Designing a minibinder against an EthD domain-containing protein

The starting design is a 69-residue minibinder with one strand and three helices. Its strand pairs with strands of the target, an EthD domain-containing protein from Bacillus sp. OK048, while its helices rest against neighbouring helices and loops.

Target sequence: MKTVSAINLELIKQYYALDHAKLVSECAEAMRMRRYILSHTLQGNNNIFLQSRDEEVTSYDGIAEVWWDSLEELNMALATPEGRAANKLLKEDESKFVDLSKTKFFFTEEHTII

Starting binder sequence: GKEVKLVIPFKTLEVIVKEDPRKALEMAITLYEDQLARPEKPERLEEVIKAMKELIEELKEIVEEEEAQ

The predicted pose of the binder on its target:
């Protein structure tokens, strides 16, 4: 059975993650971002917690999370030429290494329980 | 009060090579060509280019094998 090198995939992933992180940092002020966290899925994790919920290992290999002080702040950023340019650069960069047709973007409001 | 968070669960080449090898091949070629066009050469570019070439060849074999079935 033909397979792909996990070492090469990881190298390519780390390379683009560094490039993208630099771009996010350069765009954060124009976008009015307050926080950005990239979380990588733990590979090979067949934890009994997931089994207890009848869950299969997810096919997502990560989650990006971005915070704003409010949706209004984001809307105001996108109302400026600088914010629109930054947003375009980020979208273009994401499209190089993320399958955007299988990616869903949604807003949440956090409620701290513990 | 009204702090908001954008949540983006995503799939990259690491996942796509398993789910859709033809799509992964197209993405790998695009990434490879993008790296060759860069005006500045970041660290480890040669290592990354080699990895992309190897990935592309591996994916071609996988795609050919699947299409033969």

Binder residues V4 to F10 form backbone hydrogen bonds with the target segments around A64 and F106. The binder's following loop and first helix meet target S59, D61 and D99, and its other helices cover target I12, Y15 and Y16. All structures and binding effects described here, however plausible, are computed rather than measured. Each candidate carries one or more binder replacements and is compared with the incumbent, the best design so far.

How is binding affected by E3L with E43K? Binder loop residue E3 touches target W67 near the acidic D69 and E110, while E43, in the third helix, grazes target Y15.

Prediction: It isn't, really, and the incumbent stays. L3 contacts target W67, W68 and D69, and K43 finds no steady partner. Relief of charge repulsion may be offset by a lost backbone hydrogen bond to D69.

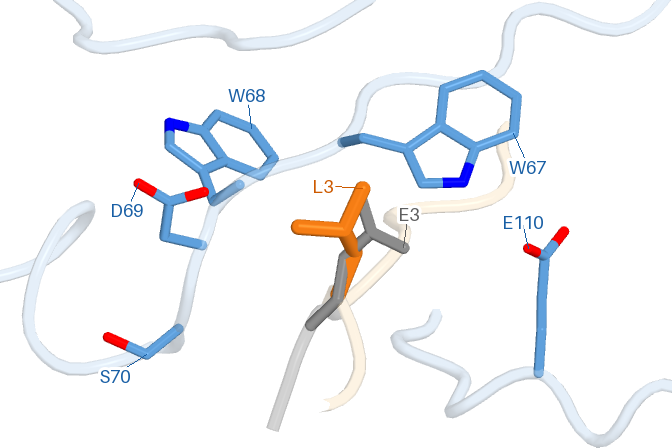
E3L beside target W67, D69 and E110, with the old side chain gray, the new one orange and target residues blue. Only one of the repeated predictions is pictured each time, with dashes for its possible hydrogen bonds; a bond that most other predictions lack is treated as absent in the text.

Could you tell me whether Q35L improves affinity? In the binder's second helix, Q35 lies against target Y15 and Y16 and hydrogen-bonds to both.

Prediction: Yes, modelled affinity improves, and Q35L is carried forward. Leucine gives up the hydrogen bonds but stays against Y15, which binder R38 now also leans on. This aromatic patch seems to suit a nonpolar neighbour.

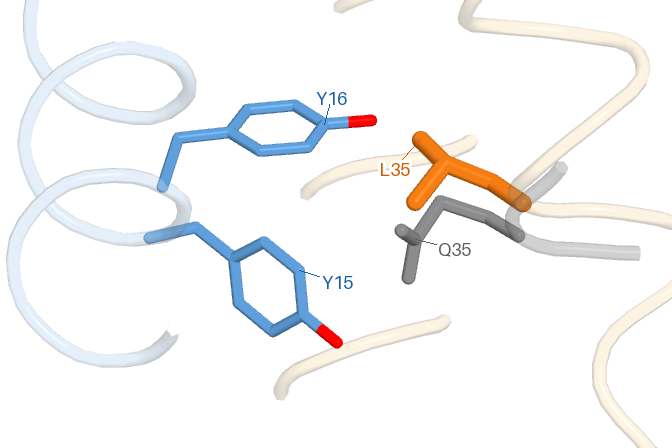
Q35L beside target Y15 and Y16.

What consequence does E65Q have for binding? Binder E65, late in the third helix, only brushes target K2.

Prediction: Essentially none, so the incumbent stands. Glutamine brushes K2 just as lightly, suggesting that this peripheral charge contributes little here.

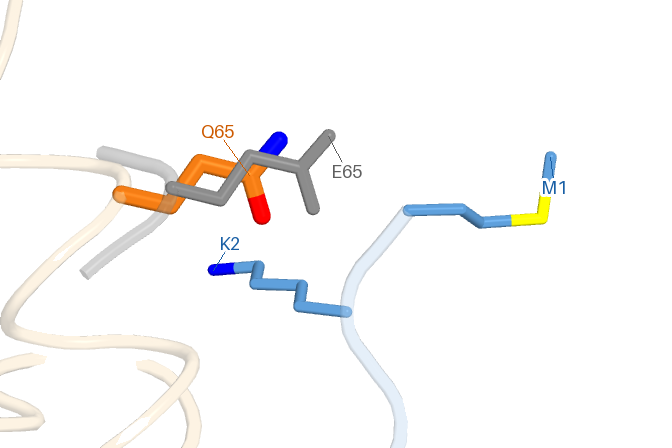
E65Q beside target M1 and K2.

Should you prioritize I8T? Binder strand residue I8 touches target A64 and F105, with a backbone hydrogen bond to A64.

Prediction: There is no particular reason to, as expected binding is unchanged. Threonine loses the packing against A64 but keeps the backbone bond and F105 contact, which may be enough. The incumbent retains I8.

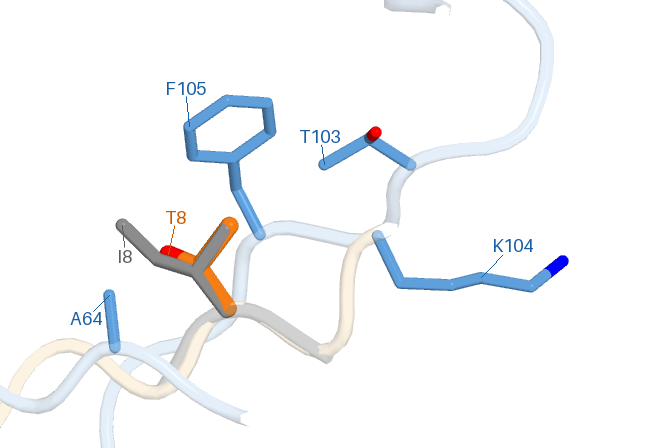
I8T beside target A64 and F105.

How does P9M affect binding? In the binder's strand, P9 rests against target Y60, K104 and F106, and its backbone hydrogen-bonds to K104.

Prediction: Positively, and this candidate becomes the incumbent. Methionine keeps the backbone bond and the aromatic contacts while reaching target I63. A longer, flexible side chain may fill this hydrophobic site better, and proline is generally an awkward fit in strands.

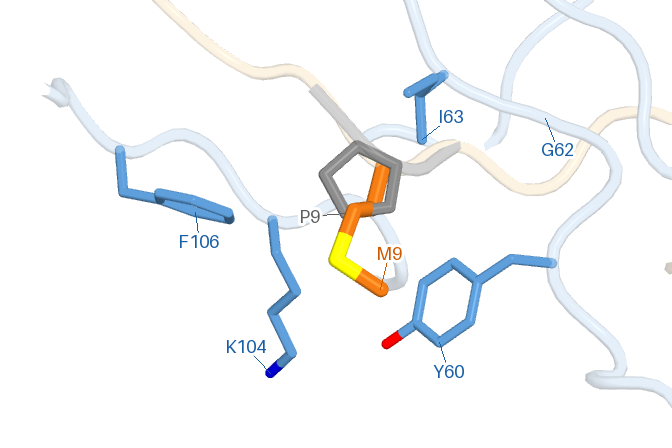
P9M among target Y60, I63, K104 and F106.

Would T12F improve affinity? Binder loop residue T12 touches target D61 and F97, hydrogen-bonding to D61 through both backbone and side chain.

Prediction: No, computed affinity drops sharply, and T12 stays. Phenylalanine reaches target K13 but has no hydroxyl to offer D61, and binder E19 loses its bond to target S59. A small polar residue probably suits this spot better than a bulky ring.

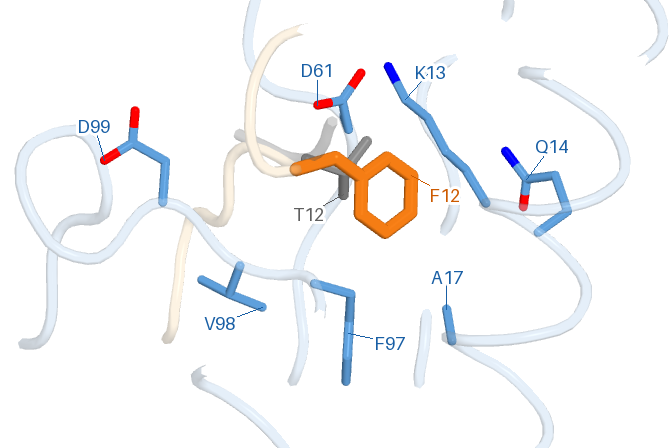
T12F beside target K13, D61 and F97.

What does V15A do to binding? V15, in the binder's first helix, leans on target D61.

Prediction: Binding is about the same, and the incumbent remains. Alanine loses that packing, though its backbone hydrogen-bonds to D61. Valine's extra bulk appears dispensable.

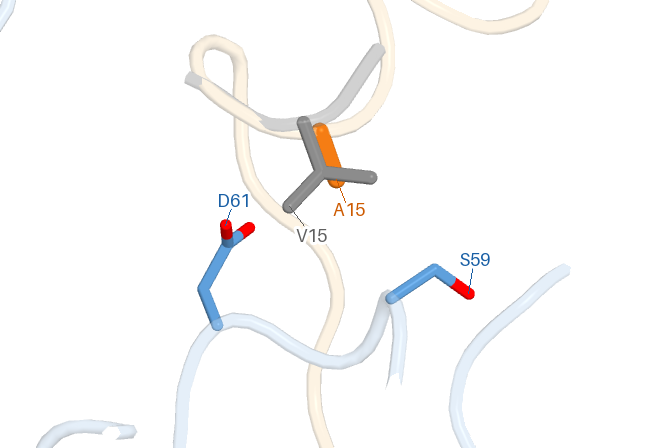
V15A beside target S59 and D61.

Does E19K deserve priority? Binder E19, also in the first helix, hydrogen-bonds to target S59 and forms a salt bridge with target K102.

Prediction: No, set it aside, because expected binding falls steeply. Lysine holds no steady target contact. Reversing the charge removes both interactions and probably introduces repulsion from K102.

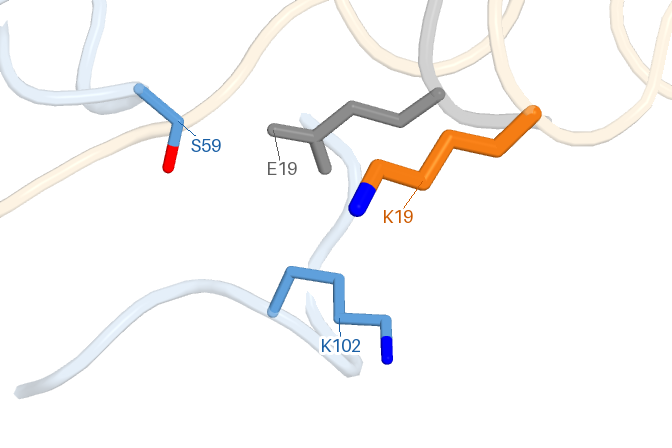
E19K beside target S59 and K102.

How is binding affected by R44Y? R44, in the binder's third helix, only skims target Q14 and Y15.

Prediction: Hardly at all, so R44 is retained. Tyrosine settles against Y15, but this added contact at the rim apparently brings little.

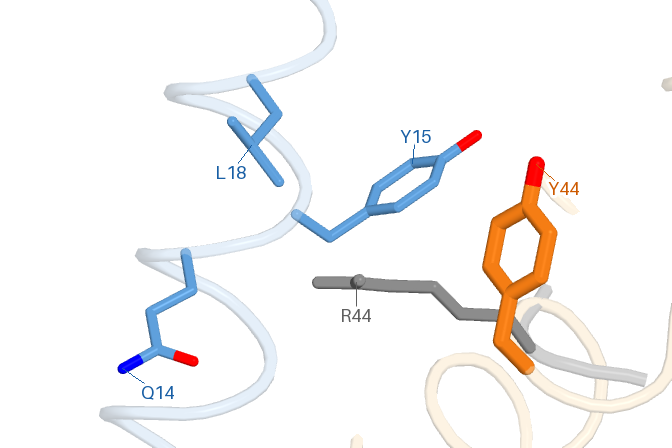
R44Y beside target Q14, Y15 and L18.

Can you tell whether E3P with L6F improves affinity? Binder E3 touches target W67 and pairs its backbone with D69. Binder strand residue L6 pairs with target V66 and sits among W68, F105, F106 and F107.

Prediction: Modelled affinity is steady, and neither replacement is kept. Proline, lacking a backbone NH, loses the D69 bond, while F6 keeps all of leucine's partners. The aromatic site seems to accept a ring, although opposing effects could be cancelling.

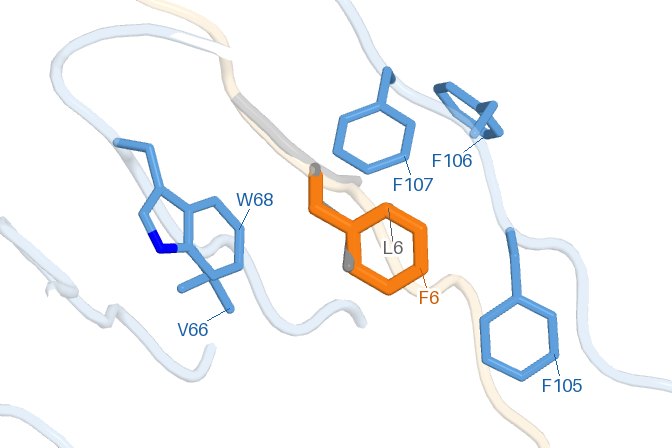
L6F among target V66, W68, F105, F106 and F107.

What follows from combining R44Y with V48F? In the binder's third helix, R44 skims target Q14 and Y15, while V48 contacts target I12 and Y15.

Prediction: Computed binding becomes weaker, and the incumbent stands. F48 touches the same residues as valine, and Y44 only grazes Y15. Since R44Y alone is neutral, V48F is the likely cause, perhaps through crowding.

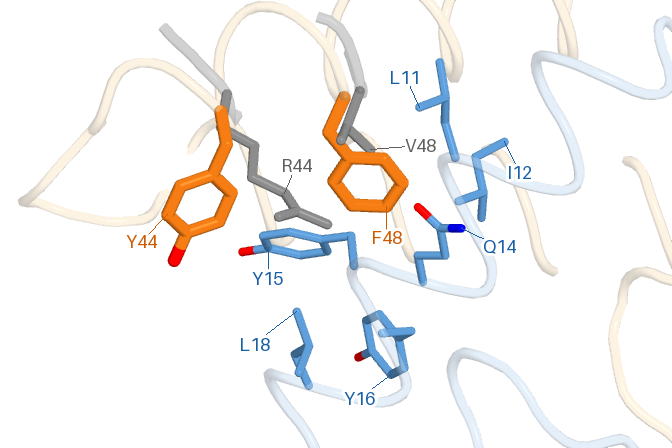
V48F and R44Y beside target I12, Q14 and Y15.

Should A51H be a priority? Binder A51, in the third helix, sits against target N8 and I12.

Prediction: No, pass it over, as expected binding falls. Histidine gains a hydrogen bond to target N8 and touches L11, but loses I12. The helices may fit together best with a small residue between them.

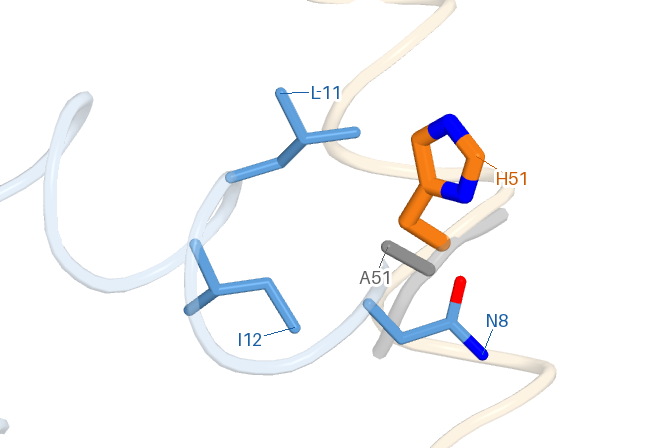
A51H beside target N8, L11 and I12.

How does binding respond to V15D? Binder V15 still rests against target D61.

Prediction: Very negatively, so valine stays. Aspartate places a negative charge beside D61. Because alanine is tolerated here, repulsion is a likelier explanation than the loss of valine's packing.

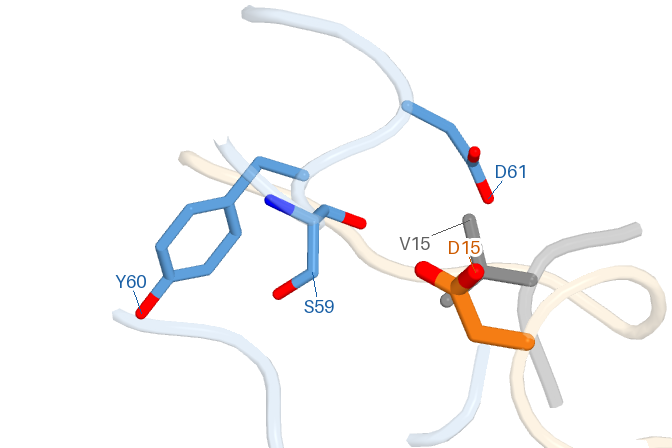
V15D beside target S59, Y60 and D61.

Does K11Y improve affinity? Binder loop residue K11 lies along target S59, Y60 and K102, hydrogen-bonds to S59 and pairs its backbone with D99.

Prediction: No, modelled affinity drops, and K11 remains. Tyrosine preserves the packing and backbone pairing but loses the S59 hydrogen bond, which may account for the decline.

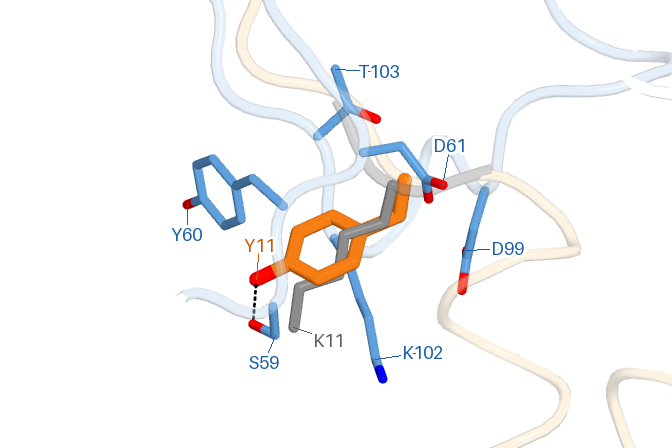
K11Y among target S59, Y60, D99 and K102.

What consequence do I8L and A51I have together? Binder I8 touches target A64 and F105, and binder A51 touches target N8 and I12.

Prediction: Computed binding weakens, and neither is adopted. L8 loses its packing against A64, while I51 adds target L11. Binder L35 and R38 stop resting on target Y15, and binder V48 leaves I12. Bulk at position 51 may disturb the helices, consistent with A51H, but these replacements are not tested separately.

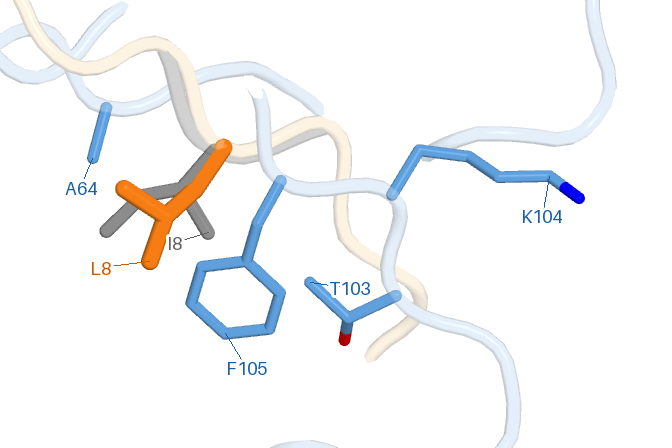
I8L beside target A64 and F105.

Is D34E worth prioritizing? D34, in the binder's second helix, hydrogen-bonds to target Y16 and lies against target K96 in a salt bridge.

Prediction: Not particularly, since expected binding is unchanged, and D34 stays. Glutamate keeps the salt bridge but loses the Y16 bond, suggesting that the latter is dispensable.

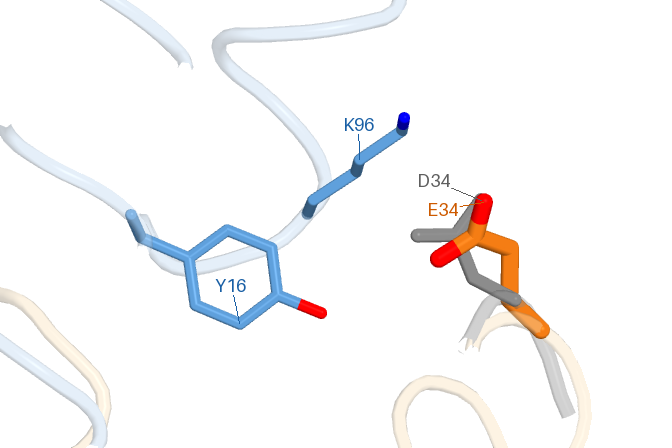
D34E beside target Y16 and K96.

How is binding affected by V4I with L55I? Binder strand residue V4 pairs with target W68 and touches S70 and L71. Binder L55, in the third helix, contacts the target's V4, L9 and I12.

Prediction: Positively, and both replacements enter the incumbent. I4 keeps valine's contacts and adds packing against target W68 and F107, while I55 trades target I12 for N8. Better hydrophobic filling is plausible, though neither replacement can be credited alone.

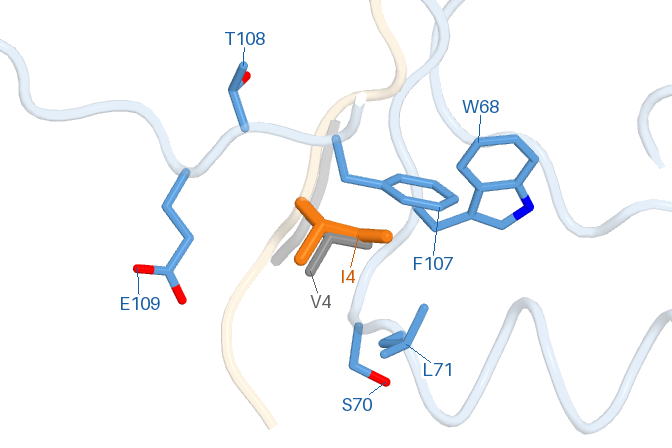
V4I among target W68, S70, L71 and F107.

The best design overall carries V4I, P9M, Q35L and L55I. It is predicted to bind far better than the starting design, and its interface is modelled with confidence.

Final binder sequence: GKEIKLVIMFKTLEVIVKEDPRKALEMAITLYEDLLARPEKPERLEEVIKAMKEIIEELKEIVEEEEAQ

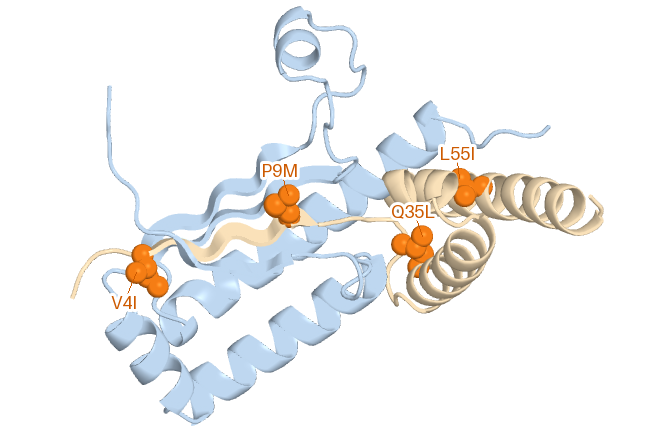
The final complex, with the target pale blue, the binder pale orange and side chains that differ from the start as orange spheres.

For this target, the predictions favor a binder strand paired through its backbone from positions 4 to 10, with hydrophobic side chains at 4, 6, 9 and 10. Methionine is preferred to proline at 9. On the binder's helices, they favor leucine at 35 against the target's tyrosines, and isoleucine at 55 when combined with isoleucine at 4.

Around target S59, D61 and K102, the predictions favor specific polar partners: lysine at binder position 11, a small hydrogen-bonding residue at 12 and an acid at 19. The largest predicted penalties come from phenylalanine at 12, a negative charge at 15 and a positive charge at 19. Added bulk at binder positions 48 and 51 also looks best avoided, even when it offers a new contact.